A minibinder against a Roseobacter phosphopantetheine-binding protein

The surface that the binder covered on its target, a phosphopantetheine-binding protein from Roseobacter, ran along a helix, through a loop and into another helical stretch. It combined exposed hydrophobic side chains with several glutamates. All structures and binding outcomes described here were computed, and none was measured.

The target sequence, possibly a single domain of the protein: MNHAHPAERSSDHLVDTAVARVCASVGLAPVKSNDTSLADHGLPSLQMAHLVLTLEELIGAEFTEDELALAHWRSPARIKAMLAQRMPPAALSDPHEENDPKGF

The starting binder, 91 residues long: MSRSLRRFKAILELIASQDTGPLNSEQKLAKAKEIIDIFEIFVKKQKPSSEEVEEIKNILKFFLQKRFPDFDEEEKEEVEEAIEEAVKKVQ

Modelled complex:
């Protein structure tokens, strides 16, 4: 639920979107922690493939075979870390700080 | 070409790593069909050449034979029919 820090990476939001979509498609509860193991959460094998292909579509790029190793796909945190390495957030997403408690 | 084949193989291995525990015959067949559905989705999105589709299909067949070596002839026929149906949908 990171509306304040898209500045960290627009890719983080894409990961959250993809994970939420595949979980919803099979009636799984939303993943609430980036450290949640997707396998332990119950994500089926088909939905793992859907997650990969959906995320490739969202980012507009193909993952390499090394990036498809299980270690990168165990949890949202691992996926986000892998994406950050290949798609550094340089100066891509500008609206970054709305969750930043500006009104406090 | 070979990049698409390596990627498809890697996606299959990622999916397989999520499957633990014993499966009965119906579950094995359902899983095989699930993997065939992944082949269909992958090919539709990647739009490889006809030659690449054939190579990806061969990777799929090899993977299924390795993963489910105990299919009987009826199960093998059902899997082959599902593969043929998926190939038809992507062409």
């Amino acid at each position: 639920m990171n509306h304040a820090h898209p500045a960290e990476r627009s890719s983080d939001h894409l990961v959250d979107t993809a994970v939420a979509r595949v979980c919803a498609s099979v009636g799984l509860a939303p993943v609430k922690s980036n450290d949640t193991s997707l396998a332990d959460h119950g994500l089926p094998s088909l939905q793992m493939a859907h997650l990969v292909l959906t995320l490739e579509e969202l980012i507009g790029a193909e993952f390499t075979e090394d990036e498809l190793a299980l270690a990168h796909w165990r949890s949202p945190a691992r996926i986000k870390a892998m994406l950050a390495q290949r798609m550094p957030p340089a100066a891509l997403s500008d609206p970054h700080e709305e969750n930043d408690p500006k009104g406090f | 070409m070979s990049r698409s084949l390596r990627r498809f193989k890697a996606i299959l291995e990622l999916i397989a790593s999520q499957d633990t525990g014993p499966l009965n015959s119906e579950q094995k067949l359902a899983k095989a069909k699930e993997i065939i559905d992944i082949f269909e989705i992958f090919v539709k999105k990647q739009k490889p050449s006809s030659e690449e589709v054939e190579e990806i299909k061969n990777i799929l067949k090899f993977f299924l034979q390795k993963r489910f070596p105990d299919f009987d002839e009826e199960e093998k026929e059902e899997v082959e029919e599902a593969i043929e149906e998926a190939v038809k949908k992507v062409q």

In the binder's first helix, R3, R6 and R7 formed salt bridges with the target's acidic patch of E56, E62 and E65. Further along, binder A10, I11, L14 and I15 met a mostly hydrophobic area including target M48, A49, V52, L68 and L70. From the binder's second helix, E34, I38, I41 and K45 lined the target helix between L46 and E57. Each round made a change to the template, meaning the best design so far, and was judged against it.

Round 1 made I11V in the binder's first helix, and the modelled interface was plausibly less stable. Isoleucine had rested against target V52, whereas valine, one carbon smaller, only grazed target A49 and L68. The shorter side chain probably left this hydrophobic spot underfilled.

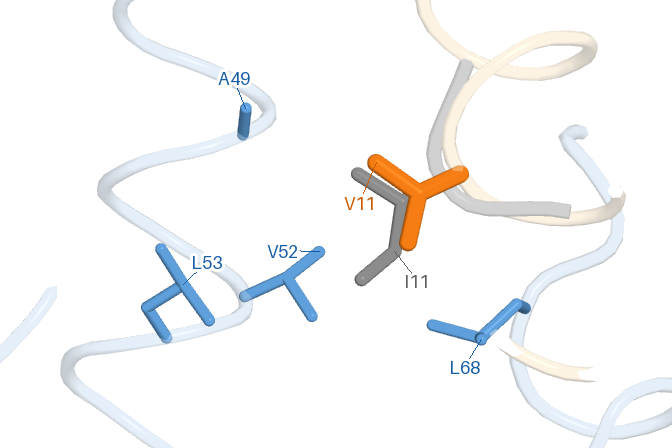
Binder change I11V near target A49, V52, L53 and L68, with the old side chain in gray, the new one in orange and target residues in blue. Throughout, dashed lines are the polar contacts of just the one model drawn; the text follows the consensus of the predictions, so the two can differ.

Round 2 tried I11T, and the predicted verdict was destabilizing for binding. Threonine also lost target V52 and only brushed L68. It resembles valine in size but carries a hydroxyl, which is costly to bury without a partner. The starting design remained the template.

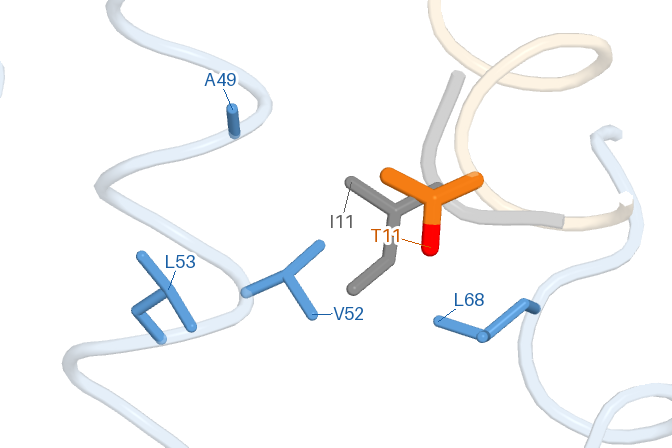
Binder change I11T near target A49, V52, L53 and L68.

Round 3 evaluated L14I, also in the first helix, and the computed call was strongly favorable. Leucine had contacted target M48, L70 and W73, while isoleucine kept only M48. Elsewhere, binder Q18 gained hydrogen bonds to the backbone of target L43 and S45, and binder R7 gained contact with target L68, although binder A10 lost target E65. Isoleucine branches closer to the backbone, and that shape may have let the helix settle in a way that helped its neighbors. L14I entered the template.

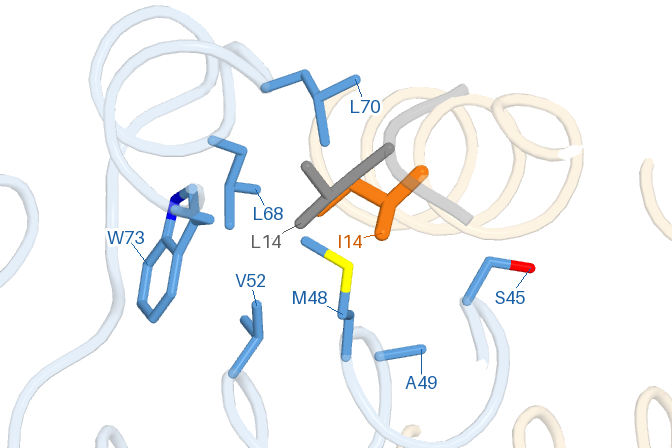
Binder change L14I among target residues including M48, L70 and W73.

In round 4, the predicted binding call for I15K was a loss. This first-helix isoleucine had covered target L46 and A49 while its backbone hydrogen-bonded to target S45. Lysine engaged only S45, and binder Q18 lost its bond to that residue's backbone. Binder I11 gained contact with target A49, V52 and L53, but that apparently did not make up for placing a charge at a hydrophobic site.

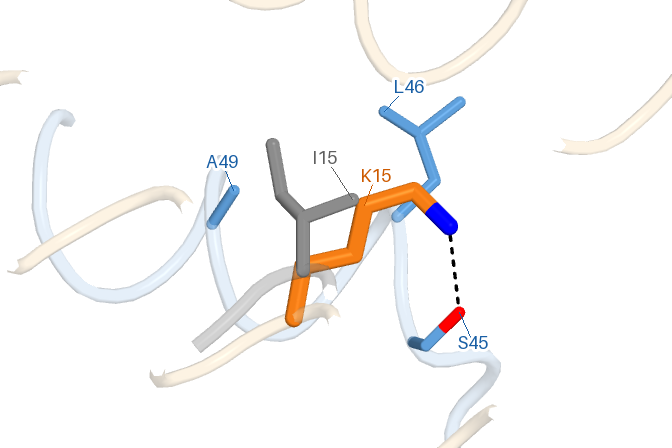
Binder change I15K beside target S45, L46 and A49.

After Q18M in round 5, the modelled interface was plausibly less stable. Glutamine, in the loop after the binder's first helix, had hydrogen-bonded to the backbone of target L43 and S45. Methionine lay against target S45 and M48 but had no amide to make those bonds, a likely reason for the decline. Binder I15 also lost its bond to target S45, and binder S17 its contact with target L70.

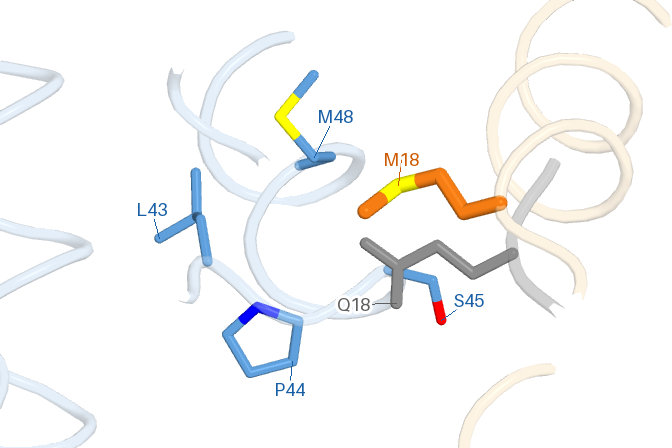
Binder change Q18M beside target L43, P44, S45 and M48.

Round 6 repeated I11T, now alongside L14I, and the predicted verdict was strongly destabilizing. In this template, binder I11 made only light contact with target A49, L53 and L68, yet with threonine the binder could not be placed reliably on the target. There were thus no new contacts to interpret, but even a lightly touching position appeared to need its hydrophobic bulk.

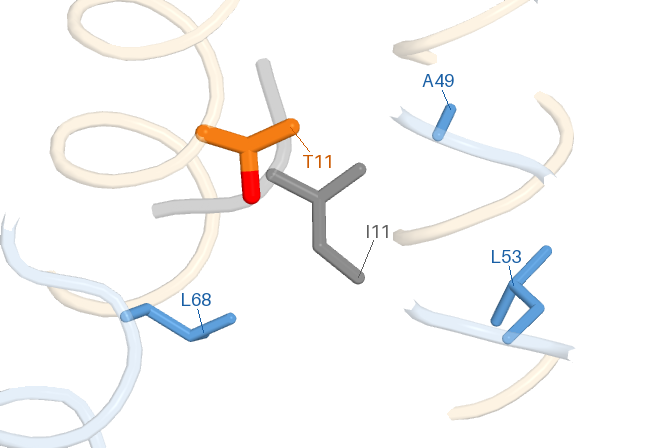
Binder change I11T near target A49, L53 and L68.

Round 7 evaluated I35M in the second helix, and the computed call was strongly unfavorable. Isoleucine had only skimmed target L46, and methionine made no consistent contact. Binder I11, I15 and Q18 gained some packing, but Q18 lost its bonds to the backbone of target L43 and S45. The effect was probably indirect, perhaps through altered packing between the binder's own helices.

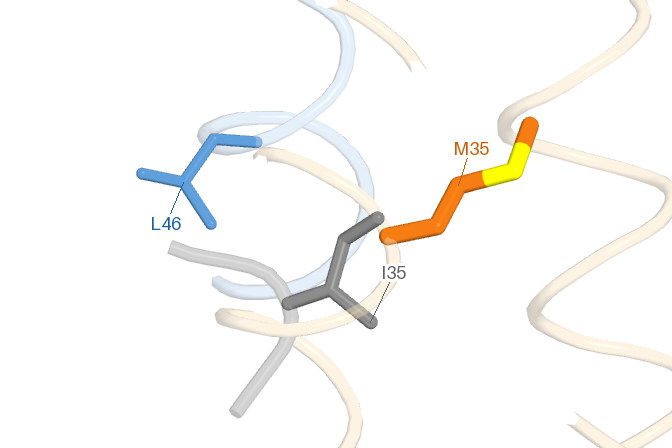
Binder change I35M near target L46.

In round 8, the predicted binding call for I38M was a large loss. From the second helix, isoleucine had spanned target A49, H50 and L53, whereas methionine kept only A49. Binder I11 and Q18 gained packing, but Q18 again lost its bonds to the target backbone. A compact, branched side chain seemed to fit this surface better than a long, flexible one.

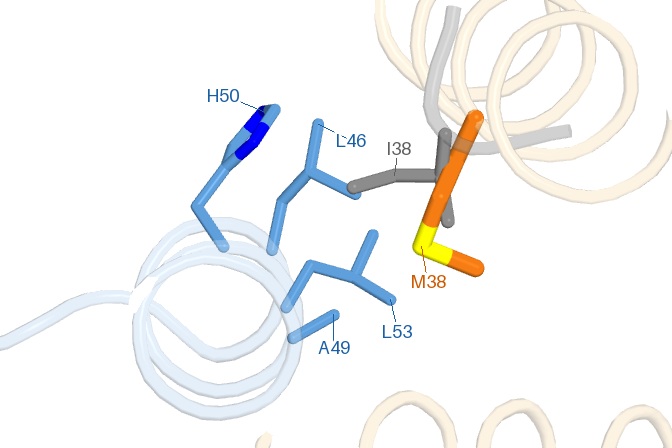
Binder change I38M beside target L46, A49, H50 and L53.

After Q46K in round 9, the modelled interface was plausibly much less stable. This second-helix glutamine had leaned on target E62. Lysine kept that contact and added salt bridges to target E56 and E62, but binder Q18 lost its bond to target S45, and binder I41 came away from target L53. Binder R7 had already paired with both glutamates in the starting design, so more positive charge may have added little while disturbing the fit.

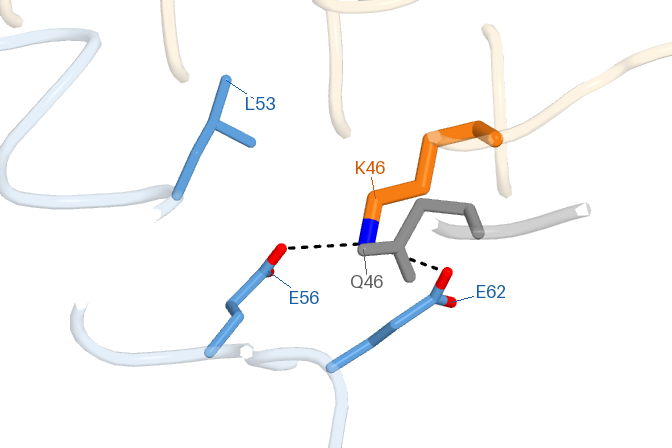
Binder change Q46K near target L53, E56 and E62.

Round 10 made K45Q in the second helix, and the predicted verdict was stabilizing. Both side chains hydrogen-bonded to the backbone of target L53, but lysine lay against target E57 and glutamine against L53 itself. The lysine's original salt bridge was already absent in this template, so losing the charge may have cost little, and the shorter glutamine may have fitted more snugly. K45Q joined L14I in the template.

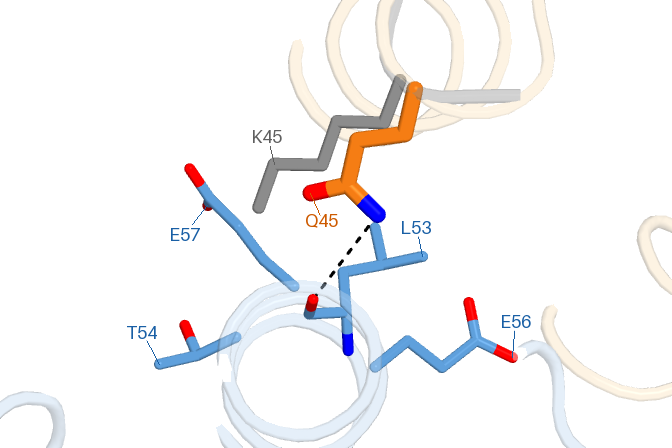
Binder change K45Q beside target L53, T54, E56 and E57.

Round 11 evaluated I11R, and the computed call was strongly unfavorable. Isoleucine had sat lightly against target A49, L53 and L68, and with arginine no trustworthy bound arrangement emerged. Taken with valine and threonine, this suggested a site that needed both the size and the nonpolar character of isoleucine.

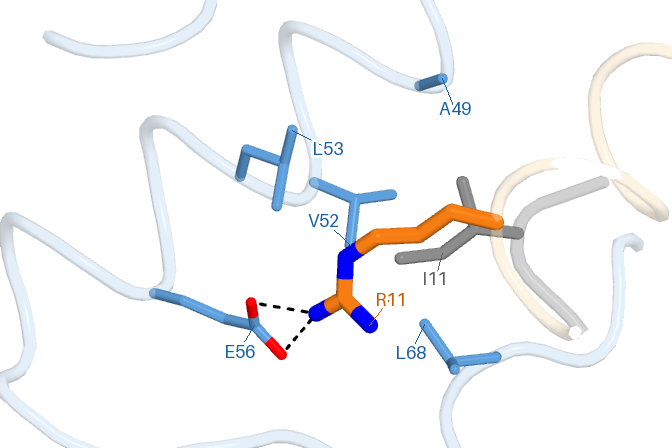
Binder change I11R near target A49, V52, L53, E56 and L68.

In round 12, the predicted binding call for Q45D was a large loss. Glutamine's packing and hydrogen bond with target L53 disappeared, aspartate found no lasting partner, and binder I38 also lost target L53. Aspartate was probably too short to reach, and its charge may have been repelled by target E56 and E57.

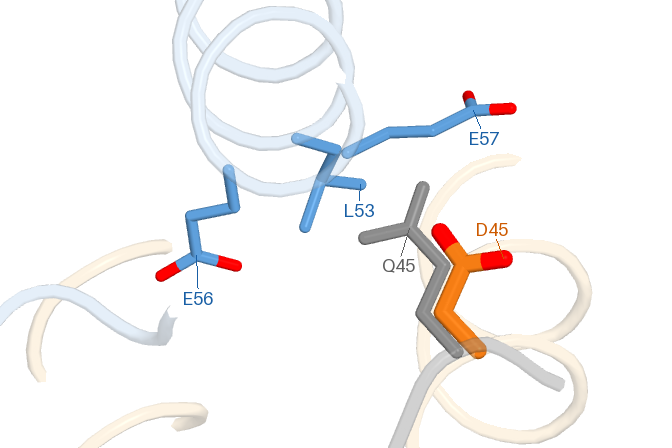
Binder change Q45D near target L53, E56 and E57.

After I41R in round 13, the modelled interface was plausibly more stable. This second-helix isoleucine had simply rested on target L53. Arginine kept that contact and added hydrogen bonds to target H50, including its backbone, and to T54, along with a salt bridge to E57. It likely suited this boundary because its hydrocarbon stem could cover the leucine while its charged tip reached the polar residues nearby. Binder Q45 also gained contact with target E57. I41R was carried forward with L14I and K45Q.

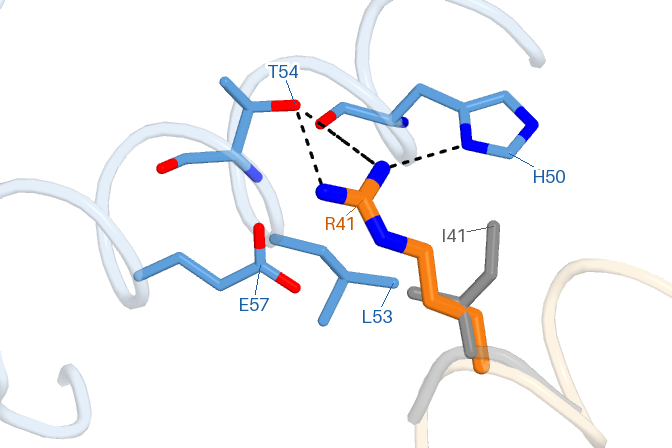
Binder change I41R beside target H50, L53, T54 and E57.

Round 14 tried D19Q in the loop after the first helix, and the predicted verdict was neutral. Neither side chain held a contact with the target, which may be why removing the charge mattered little. The template kept D19.

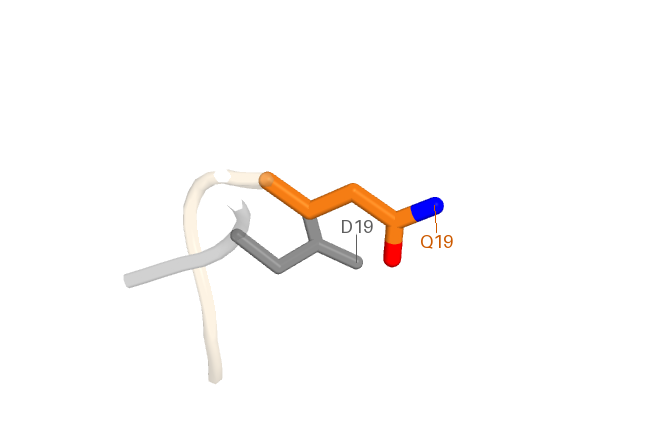
Binder change D19Q, with no target residue close enough to be drawn.

Round 15 evaluated F62S in the binder's third helix, and the computed call was neutral. Neither phenylalanine nor serine engaged the target consistently. The change was not kept, and the result did not establish whether the binder's own fold would be as stable without the ring.

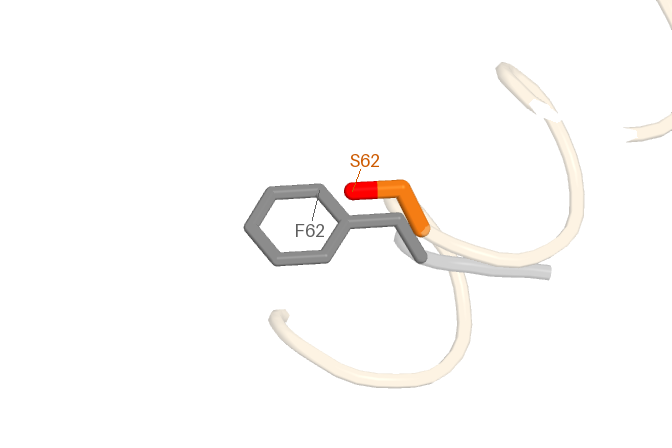
Binder change F62S, with no target residue near enough to show.

In round 16, the predicted binding call for Q45K was essentially no change. Lysine kept contact with target E57 but lost glutamine's packing and bond with L53, while binder Q46 traded packing against target E62 for a hydrogen bond to it. Glutamine's advantage in round 10 therefore seemed to depend on context, perhaps because binder R41 now secured this region. The template kept Q45.

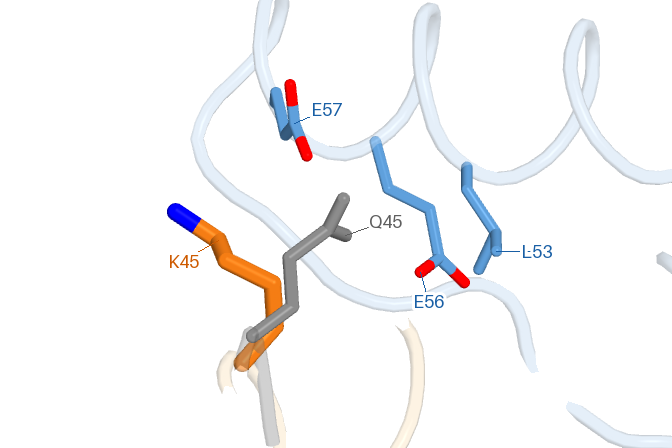
Binder change Q45K near target L53, E56 and E57.

After I38V in round 17, the modelled interface was plausibly as stable as before. Valine retained isoleucine's contacts with target L46, A49 and H50. Set beside methionine's result, this suggested that branching near the backbone mattered more here than the extra carbon. The template kept I38.

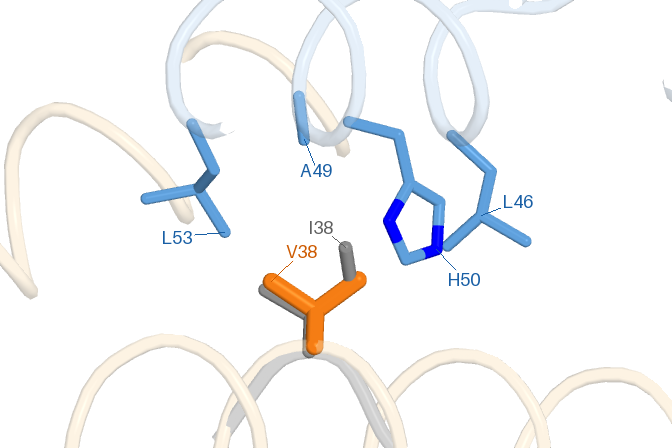
Binder change I38V beside target L46, A49, H50 and L53.

Round 18 tried E34D in the second helix, and the predicted verdict was neutral. Both acidic side chains lay against target L46, so this contact apparently did not need glutamate's length. The template kept E34.

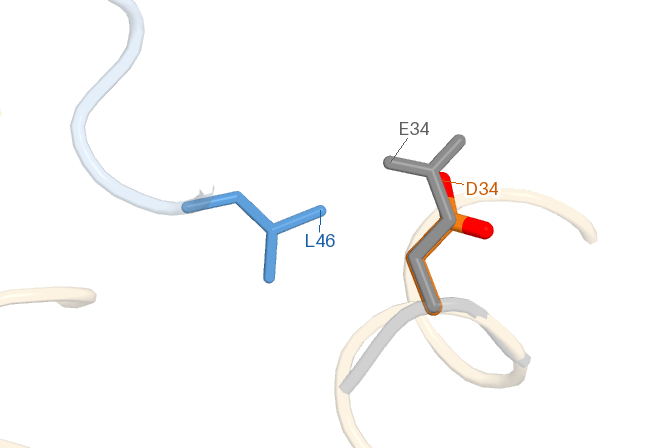
Binder change E34D beside target L46.

The best design overall was the template from round 13, carrying L14I, I41R and K45Q. It was predicted to bind far better than the starting design, and its interface was modelled with confidence.

Its sequence: MSRSLRRFKAILEIIASQDTGPLNSEQKLAKAKEIIDIFERFVKQQKPSSEEVEEIKNILKFFLQKRFPDFDEEEKEEVEEAIEEAVKKVQ

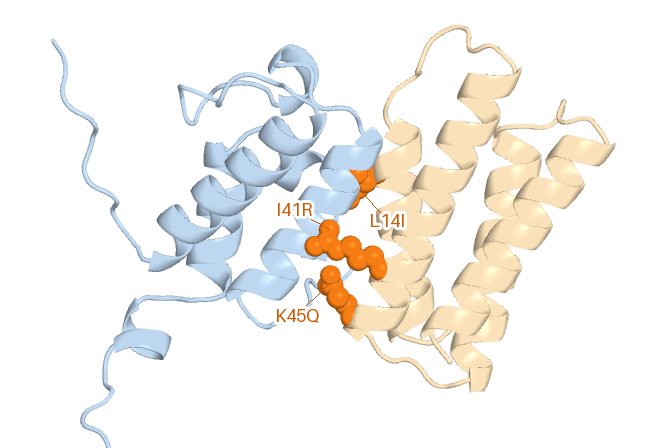
The whole final complex, with the target in pale blue, the binder in pale orange and the side chains changed by L14I, I41R and K45Q as orange spheres.

Overall, the predictions favored a binder with branched hydrophobic side chains over the target's nonpolar center and polar ones reaching its edges. At the center, that meant isoleucine at binder positions 11, 14 and 15, and isoleucine or valine at 38. At one edge, they favored binder Q18 bonded to the backbone of target L43 and S45, and every change that broke its bond to S45 fared worse. At the other, they favored binder R41 reaching target H50, T54 and E57, with glutamine at binder position 45, or lysine once R41 was present. Binder R3, R6 and R7 paired with the target's acidic patch in both the starting and final designs, though they were never varied.

The predictions disfavored smaller, polar or charged replacements at binder position 11, lysine at 15 or 46, methionine at 18, 35 or 38, and aspartate at 45, while tolerating the changes tried at 19, 34 and 62. They favored preserving the fit of the whole interface over adding contacts at a single residue.